Designing a Nanobody Against a Relaxase Domain Protein

The target was a relaxase/mobilization nuclease domain-containing protein from Eubacteriales, possibly a single domain of it. Its site combined a helix bearing aromatic and polar side chains with a strand near the amino terminus.

Target sequence: MAVNKTINKRTNTHGAMRNCIEYVLRQDKTSELLTYVTGPYCHNEINYDLVYRTFLEEKKMWNKDTGRMYAHNIISWHKDEQITPEQAFEFGKEFAENWFSGFQTLVAVHKDKDHIHCHLVTNSVSYEDGRK

Starting nanobody sequence: QVQLQESGGGSVQPGGSLTLSCAASGYTEEKGMAGWFRQAPGKENEGVAAISASGGMATYADSVKGRFTISRDNAKDTVYLRMNSLKPEDTAIYYCASRGRNRVTGRLTTYWGQGTQVTVSS

In silico complex, binder last:
Amino acid sequence: MAVNKTINKRTNTHGAMRNCIEYVLRQDKTSELLTYVTGPYCHNEINYDLVYRTFLEEKKMWNKDTGRMYAHNIISWHKDEQITPEQAFEFGKEFAENWFSGFQTLVAVHKDKDHIHCHLVTNSVSYEDGRK
Amino acid sequence: QVQLQESGGGSVQPGGSLTLSCAASGYTEEKGMAGWFRQAPGKENEGVAAISASGGMATYADSVKGRFTISRDNAKDTVYLRMNSLKPEDTAIYYCASRGRNRVTGRLTTYWGQGTQVTVSS
């Protein structure tokens, strides 16, 4: 049974956003480099600096660089559920497209010995119309 | 015009069970994911469960893991939430949500039901 957990941080700043993106994209945790970014940016390369910069530029373009900077959700499967990283990845992409439509969302699959985790890091400003 | 109607809410004692249904009408778009959300008095809206468009994969909030099961019957345009081992903390208005993709533009739209009350009290 997959569990979706929203991560609530006491502070939600530019620095926290950068650290979250960097954490989600670190190579030593991404067993098969299953990463994806929804929306119009980062199609040729996904790295934490590029993702972070596109999140920031969206906020600047719409002049909405205040309040919460991002949202972080983690969907987790225990190893006994026999879900492959690829299945988790496809579900995570579907989840982001359906529930975070219009917002740039980084999707990354991590595997550890007991769980597969699908991280979803979503910008707080929409690339479609600048809504928060 | 898509309309979602929830049913199956009501009052039960702790430990009881309810099954919520969410029937869609006027649904002509490609089906997307569906989900159940809830709002308790004075609380923010909380995602409870979500299910893939095919019905093959689902995810749950940690607070309901092992007690609630989301399912769907795409032939009937209906999404279900089976709630077992209900607790007073589950008391809330439950809303279904369904995504539809416009077959021409590819645009996704979220449709919401009006909500159904679930009350768990001794």

Nothing was measured at the bench; all structures and effects on binding were computed. Residues are numbered sequentially along each chain, not by an antibody scheme.

In the starting design, Met33 of the nanobody's CDR1 lay against the target helix, including Phe91, Phe95 and Trp99. The nanobody's Thr59, in CDR2, and Tyr60 hydrogen-bonded to the target backbone at Ala2 and Asn4, while CDR3 reached target Glu97 and Asn98. Each mutant was made from and compared with the best design so far, called the baseline.

The first mutant changed Gly35 to Ser, and predicted binding improved. Glycine at this CDR1 position had only grazed target Trp99, whereas serine rested against it and hydrogen-bonded to both it and Asn98. The added side chain probably filled a gap. Ser35 entered the baseline.

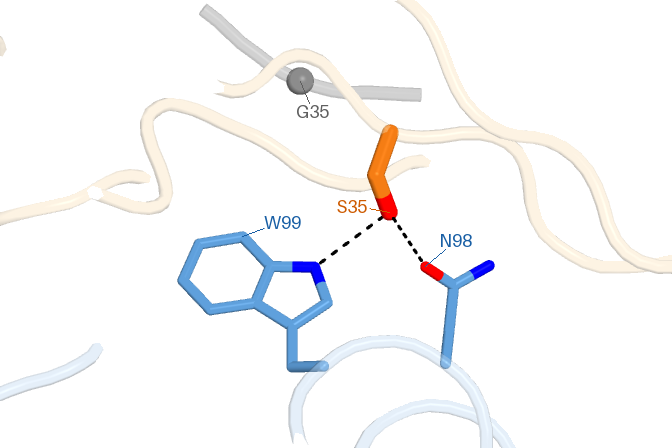
Gly35 to Ser is shown with the old residue in gray, the new in orange, and target Asn98 and Trp99 in blue. In every panel, a dashed line is a polar contact in that particular model; some don't hold up in repeat predictions, and the text doesn't count them.

Changing Ala50 to Val, Ser52 to Lys and Thr59 to Lys sharply lowered predicted affinity. The original CDR2 residues had together covered target Phe91, Phe95 and Trp99. The mutant could not be placed reliably, but long, charged lysines plausibly suited this aromatic surface poorly.

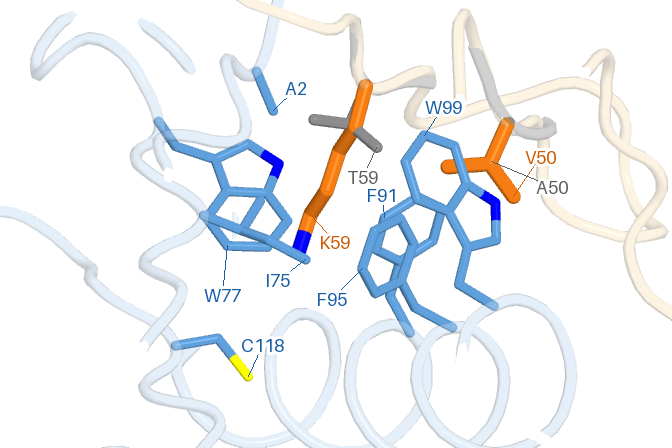
Thr59 to Lys and Ala50 to Val are overlaid on the earlier pose, near target Phe91, Phe95 and Trp99.

With Ser35 to Gly, Met57 to Leu and Leu108 to Ile in place, modelled binding fell steeply. Met57 had touched target Trp77, Ile83, Gln87 and Phe91, while the binder's Leu108 had no steady partner. No dependable complex emerged, though undoing the earlier gain at position 35 probably contributed.

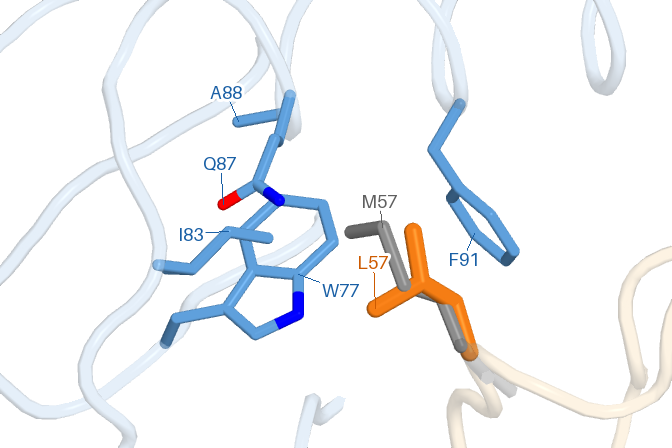
Met57 to Leu is shown beside target Trp77, Ile83, Gln87 and Phe91.

Predicted binding for the mutant combining Ala50 to Ile, Ser52 to Trp and Thr59 to Ile seemed far weaker than for the baseline. Its position on the target was uncertain. Three larger side chains may have crowded the aromatic patch, and isoleucine lacked the hydroxyl with which threonine had bonded to the target strand.

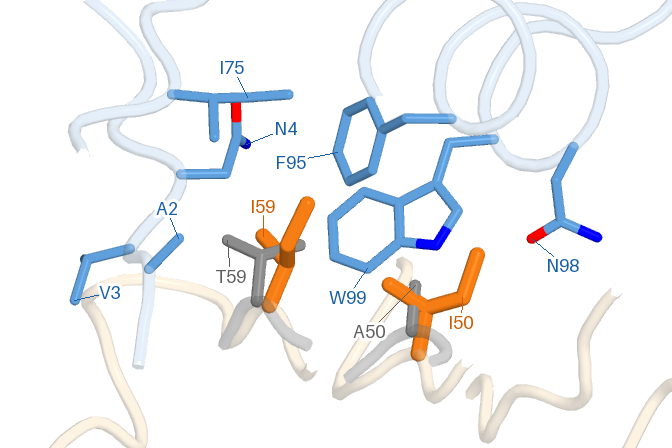
Thr59 to Ile and Ala50 to Ile appear with target Ala2, Asn4, Phe95 and Trp99.

With Met57 to Leu, Ala97 to Lys and Thr110 to Asn, computed binding was stronger than for the baseline. Leu57 kept contact with target Ile83 and Phe91. In CDR3, where alanine and threonine had offered little, Lys97 hydrogen-bonded to target Ser101 and the Asn98 backbone, and Asn110 to target Asn98 and the Glu97 backbone. A few hydrogen bonds elsewhere were lost. This mutant alone could not apportion the credit, and all three changes were carried forward.

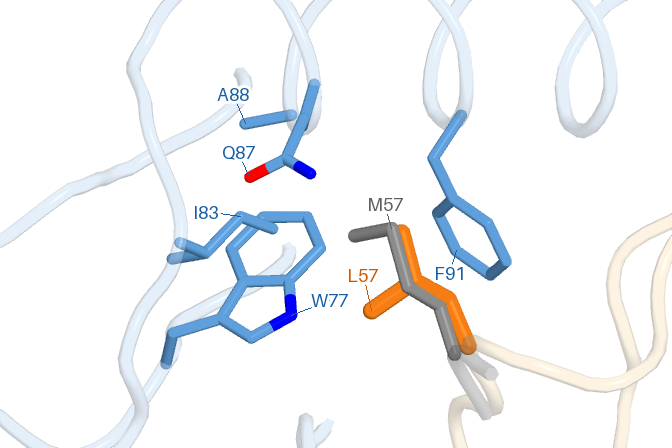
Met57 to Leu appears among target Trp77, Ile83, Gln87 and Phe91.

After Met33 to Val, Thr59 to Phe and Arg99 to Asn, predicted binding held steady. Valine preserved methionine's contacts. Phenylalanine gave up the hydrogen bonds to the strand but lay against target Asn4, Ile75, Phe95 and Trp99, and asparagine exchanged a salt bridge with target Glu97 for a bond to the Glu94 backbone. Gains and losses apparently cancelled, and the baseline stood.

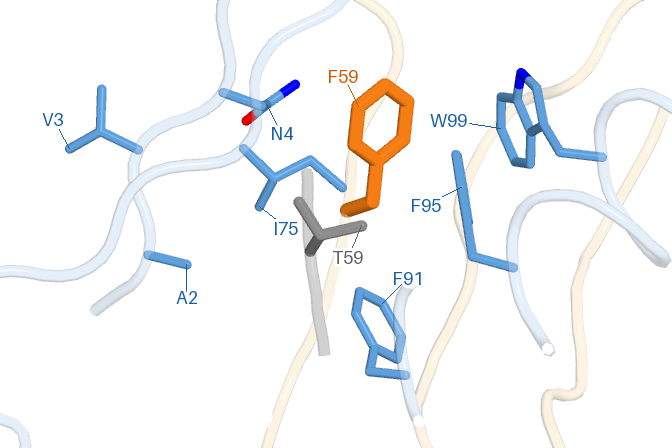
Thr59 to Phe is shown with target Asn4, Ile75, Phe95 and Trp99.

Changing Ser35 to Gly, Ser52 to Pro and Ser98 to Ile greatly lowered expected affinity and left no trustworthy pose. The binder's Ser52 had touched target Phe91, and its Ser98 had only brushed target Asn98. Losing Ser35 was again suspect, although proline might also have distorted CDR2.

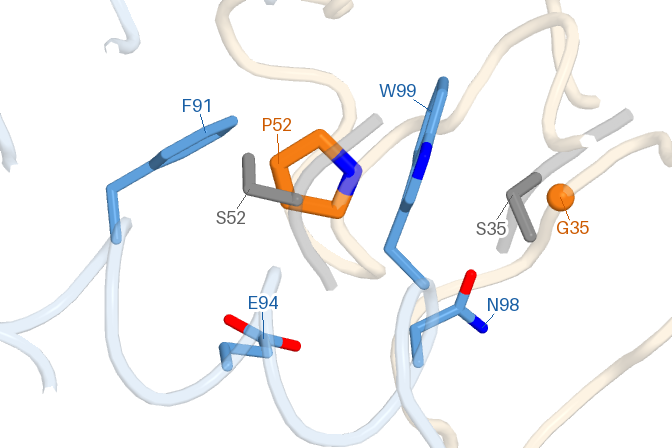
Ser52 to Pro and Ser35 to Gly appear near target Phe91, Glu94, Asn98 and Trp99.

With Gly56 to Ser, Leu57 to Ile and Ala58 to Ser in CDR2, modelled binding stayed level. Position 56 still had no steady partner, and Ser58 lost alanine's backbone bond to target Ala2. Isoleucine kept target Phe91 and traded Ile83 for Trp77, suggesting that this patch accepted different hydrophobic shapes. None of the changes was kept.

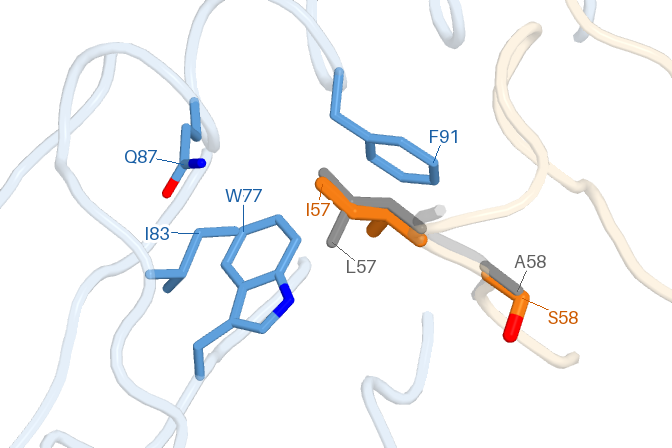
Leu57 to Ile and Ala58 to Ser are shown beside target Trp77, Ile83 and Phe91.

Predicted binding for the Arg103 to Tyr mutant seemed level with the baseline. Neither side chain at this CDR3 position made lasting contact with the target, and arginine stayed.

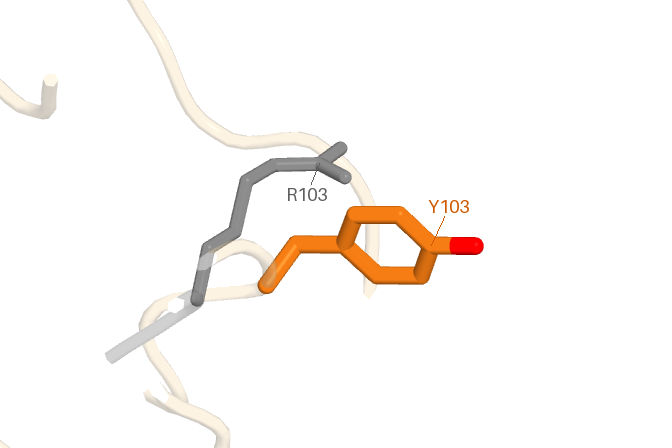
Arg103 to Tyr is shown with no target residue close enough to draw.

With Ala34 to Ser, Ser35 to Pro and Ala58 to Phe, computed binding was much weaker. Position 34 lost a marginal contact, while Phe58 kept the backbone bond to target Ala2 and added contact with Met1. Proline still touched target Trp99, but binder positions 33 and 35 both lost hydrogen bonds to target Asn98. Proline may have strained the local backbone, though its effect was not isolated.

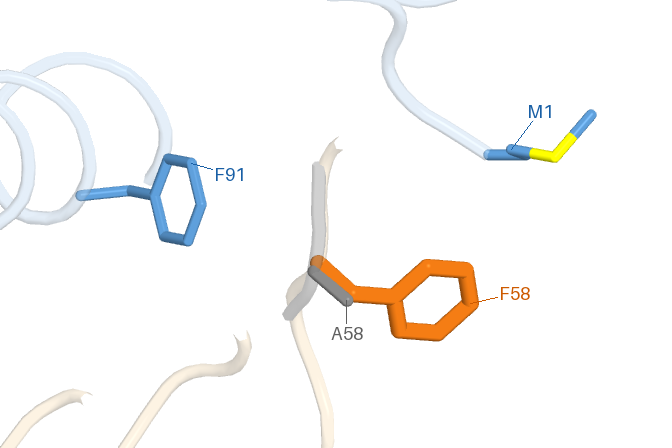
Ala58 to Phe appears with target Met1 and Phe91.

When Asn110 was changed back to Thr, predicted binding held steady. Its hydrogen bonds to target Glu97 and Asn98 disappeared, while the binder's Arg99 gained contacts, including a salt bridge to target Glu128. The asparagine's bonds thus appeared dispensable or replaceable, but the baseline kept Asn110.

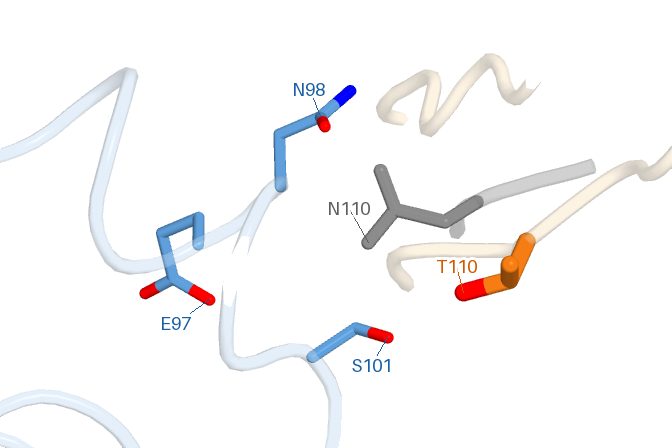
Asn110 to Thr is shown near target Glu97, Asn98 and Ser101.

Changing Ser35 to Leu kept expected affinity at baseline. Leucine lay against target Asn98 and Trp99 without serine's hydrogen bond, suggesting that nonpolar contact could serve equally well here. Serine was retained.

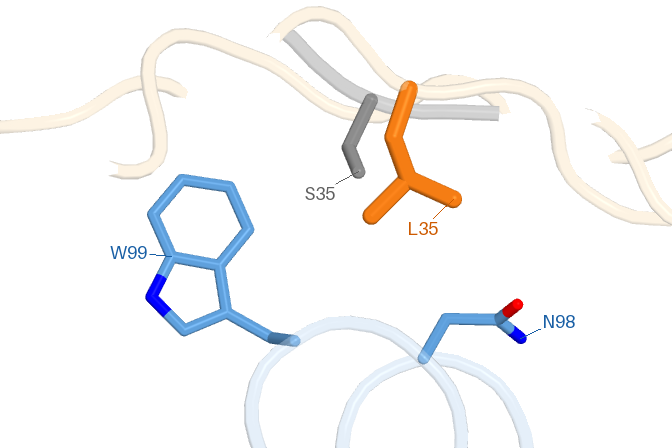
Ser35 to Leu appears beside target Asn98 and Trp99.

With Lys97 to Ile in place, modelled binding fell. Isoleucine scarcely reached target Asn98 and could not replace lysine's hydrogen bonds to that residue's backbone and to target Ser101. Helix ends often expose carbonyl groups that welcome a positively charged donor, so this single change pointed to Lys97 as a contributor to the earlier three-change gain.

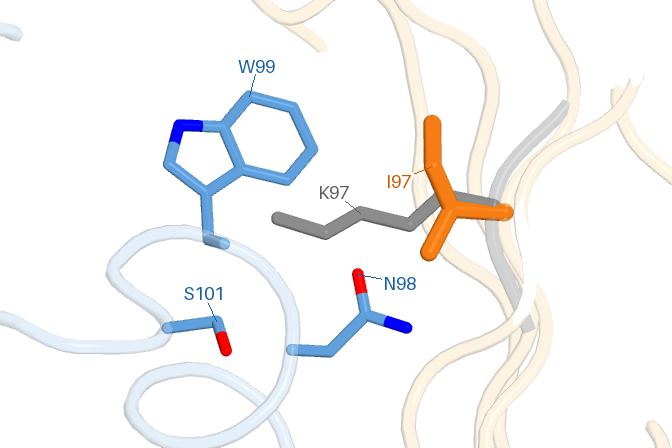
Lys97 to Ile is shown with target Asn98, Trp99 and Ser101.

Predicted binding for the mutant with Ser35 to Gly, Ala58 to Ser and Asn110 to Thr seemed far below the baseline. Ser58 kept the backbone bond to target Ala2, but glycine lost contact with target Trp99, and neither Gly35 nor Thr110 hydrogen-bonded to target Asn98. Since the other two changes had been tolerated before, glycine was the likeliest cause, perhaps aggravated by the combination.

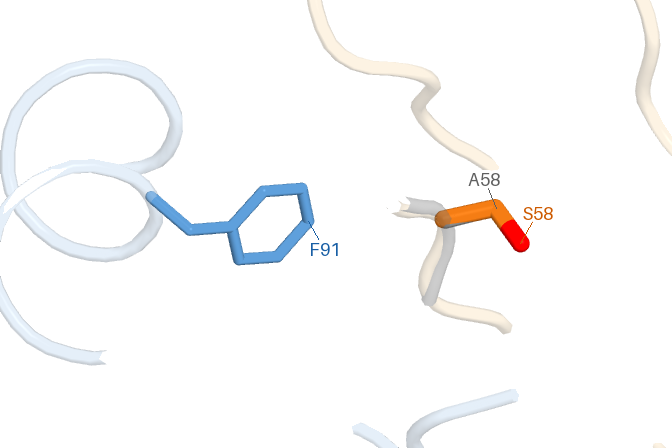
Ala58 to Ser appears near target Phe91.

With Ser35 to Glu, Ser52 to Pro and Thr59 to Val, computed binding was much weaker, and no reliable arrangement was found. A charge beside target Trp99, a constrained backbone near target Phe91 and the loss of threonine's bonds to the strand were all possible causes.

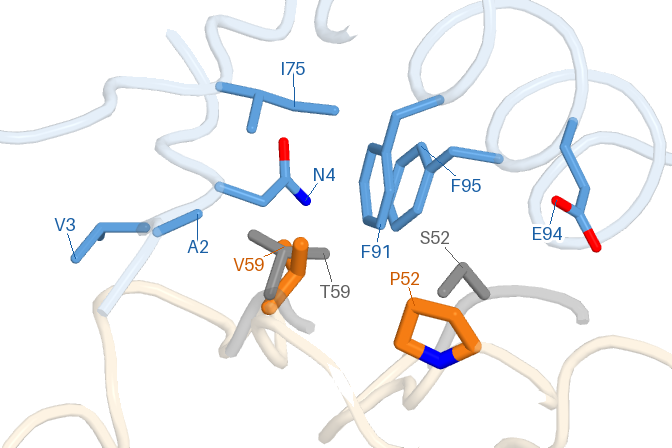
Thr59 to Val and Ser52 to Pro are shown with target Ala2, Asn4, Phe91 and Phe95.

After Arg99 to Leu, Gly100 to Ala and Leu108 to Ile in CDR3, predicted binding improved. Leu99 gave up the salt bridge with target Glu97 and rested against Glu97 and Asn98. Ile108 also reached target Glu97, where leucine had made no steady contact, while Ala100, like glycine, had no partner. The binder's Arg101 gained a salt bridge to target Glu94. Closer packing and the new charge pair may have outweighed the losses, which included backbone bonds to the helix. All three changes entered the baseline.

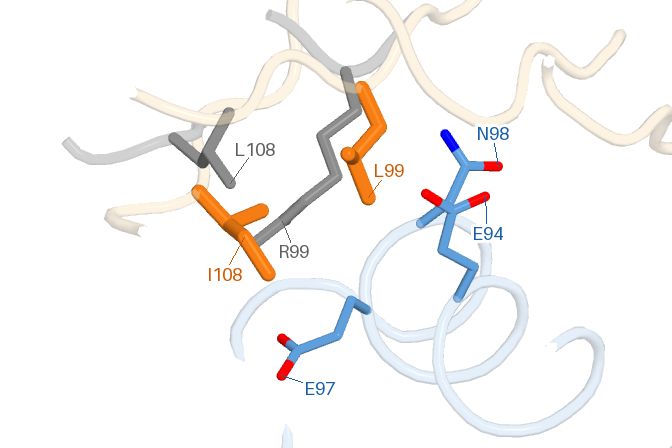
Arg99 to Leu and Leu108 to Ile appear beside target Glu94, Glu97 and Asn98.

Changing Ser35 to Ala left expected affinity at this new baseline. Alanine lost the hydrogen bond to target Asn98 but still touched Trp99, again suggesting that filling the space mattered more than the hydroxyl. Serine remained.

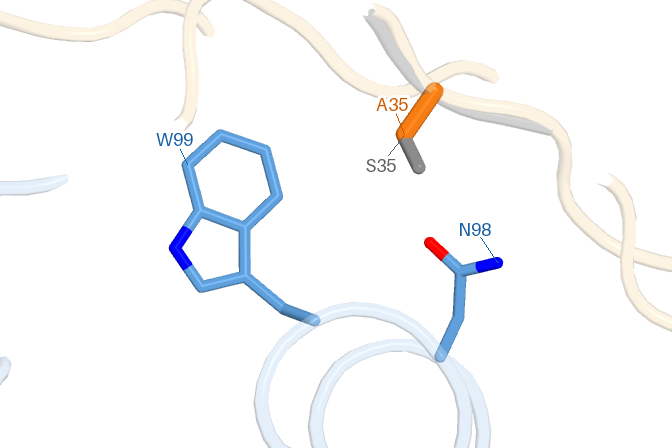
Ser35 to Ala is shown with target Asn98 and Trp99.

The best design therefore carried Ser35, Leu57, Lys97, Leu99, Ala100, Ile108 and Asn110. It was predicted to bind far better than the starting nanobody, with a confidently modelled interface.

Final sequence: QVQLQESGGGSVQPGGSLTLSCAASGYTEEKGMASWFRQAPGKENEGVAAISASGGLATYADSVKGRFTISRDNAKDTVYLRMNSLKPEDTAIYYCKSLARNRVTGRITNYWGQGTQVTVSS

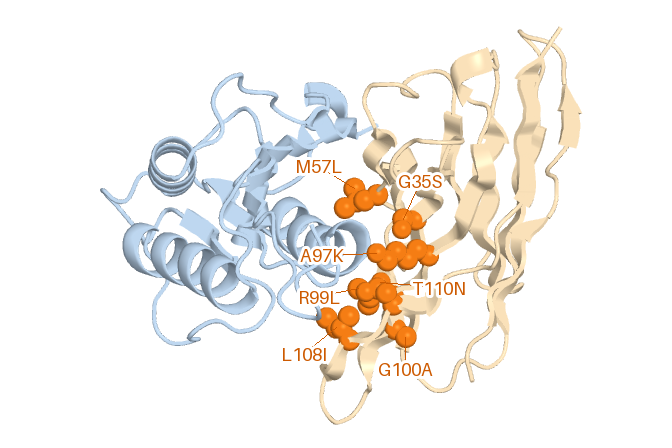
The final complex is shown with the target in pale blue, the binder in pale orange and the changed side chains as orange spheres.

Overall, the predictions favored a binder that covered target Phe91, Phe95 and Trp99 with hydrophobic residues at its positions 33, 37 and 57 and small ones at 50 and 52, while its residues 58 to 60 hydrogen-bonded along the target strand. Binder position 35 needed a side chain against target Trp99, with serine, alanine and leucine all serving. At the helix end, the predictions favored lysine at binder position 97 and, as a group, Leu99, Ala100 and Ile108, with Arg101 paired to target Glu94. Binder positions 103 and 110 were more forgiving.

The predictions argued against glycine at 35 and isoleucine at 97. Less certainly, because these changes came only in combinations, they also disfavored proline at 35 or 52, glutamate at 35, and bulky or charged residues introduced together at 50, 52 and 59.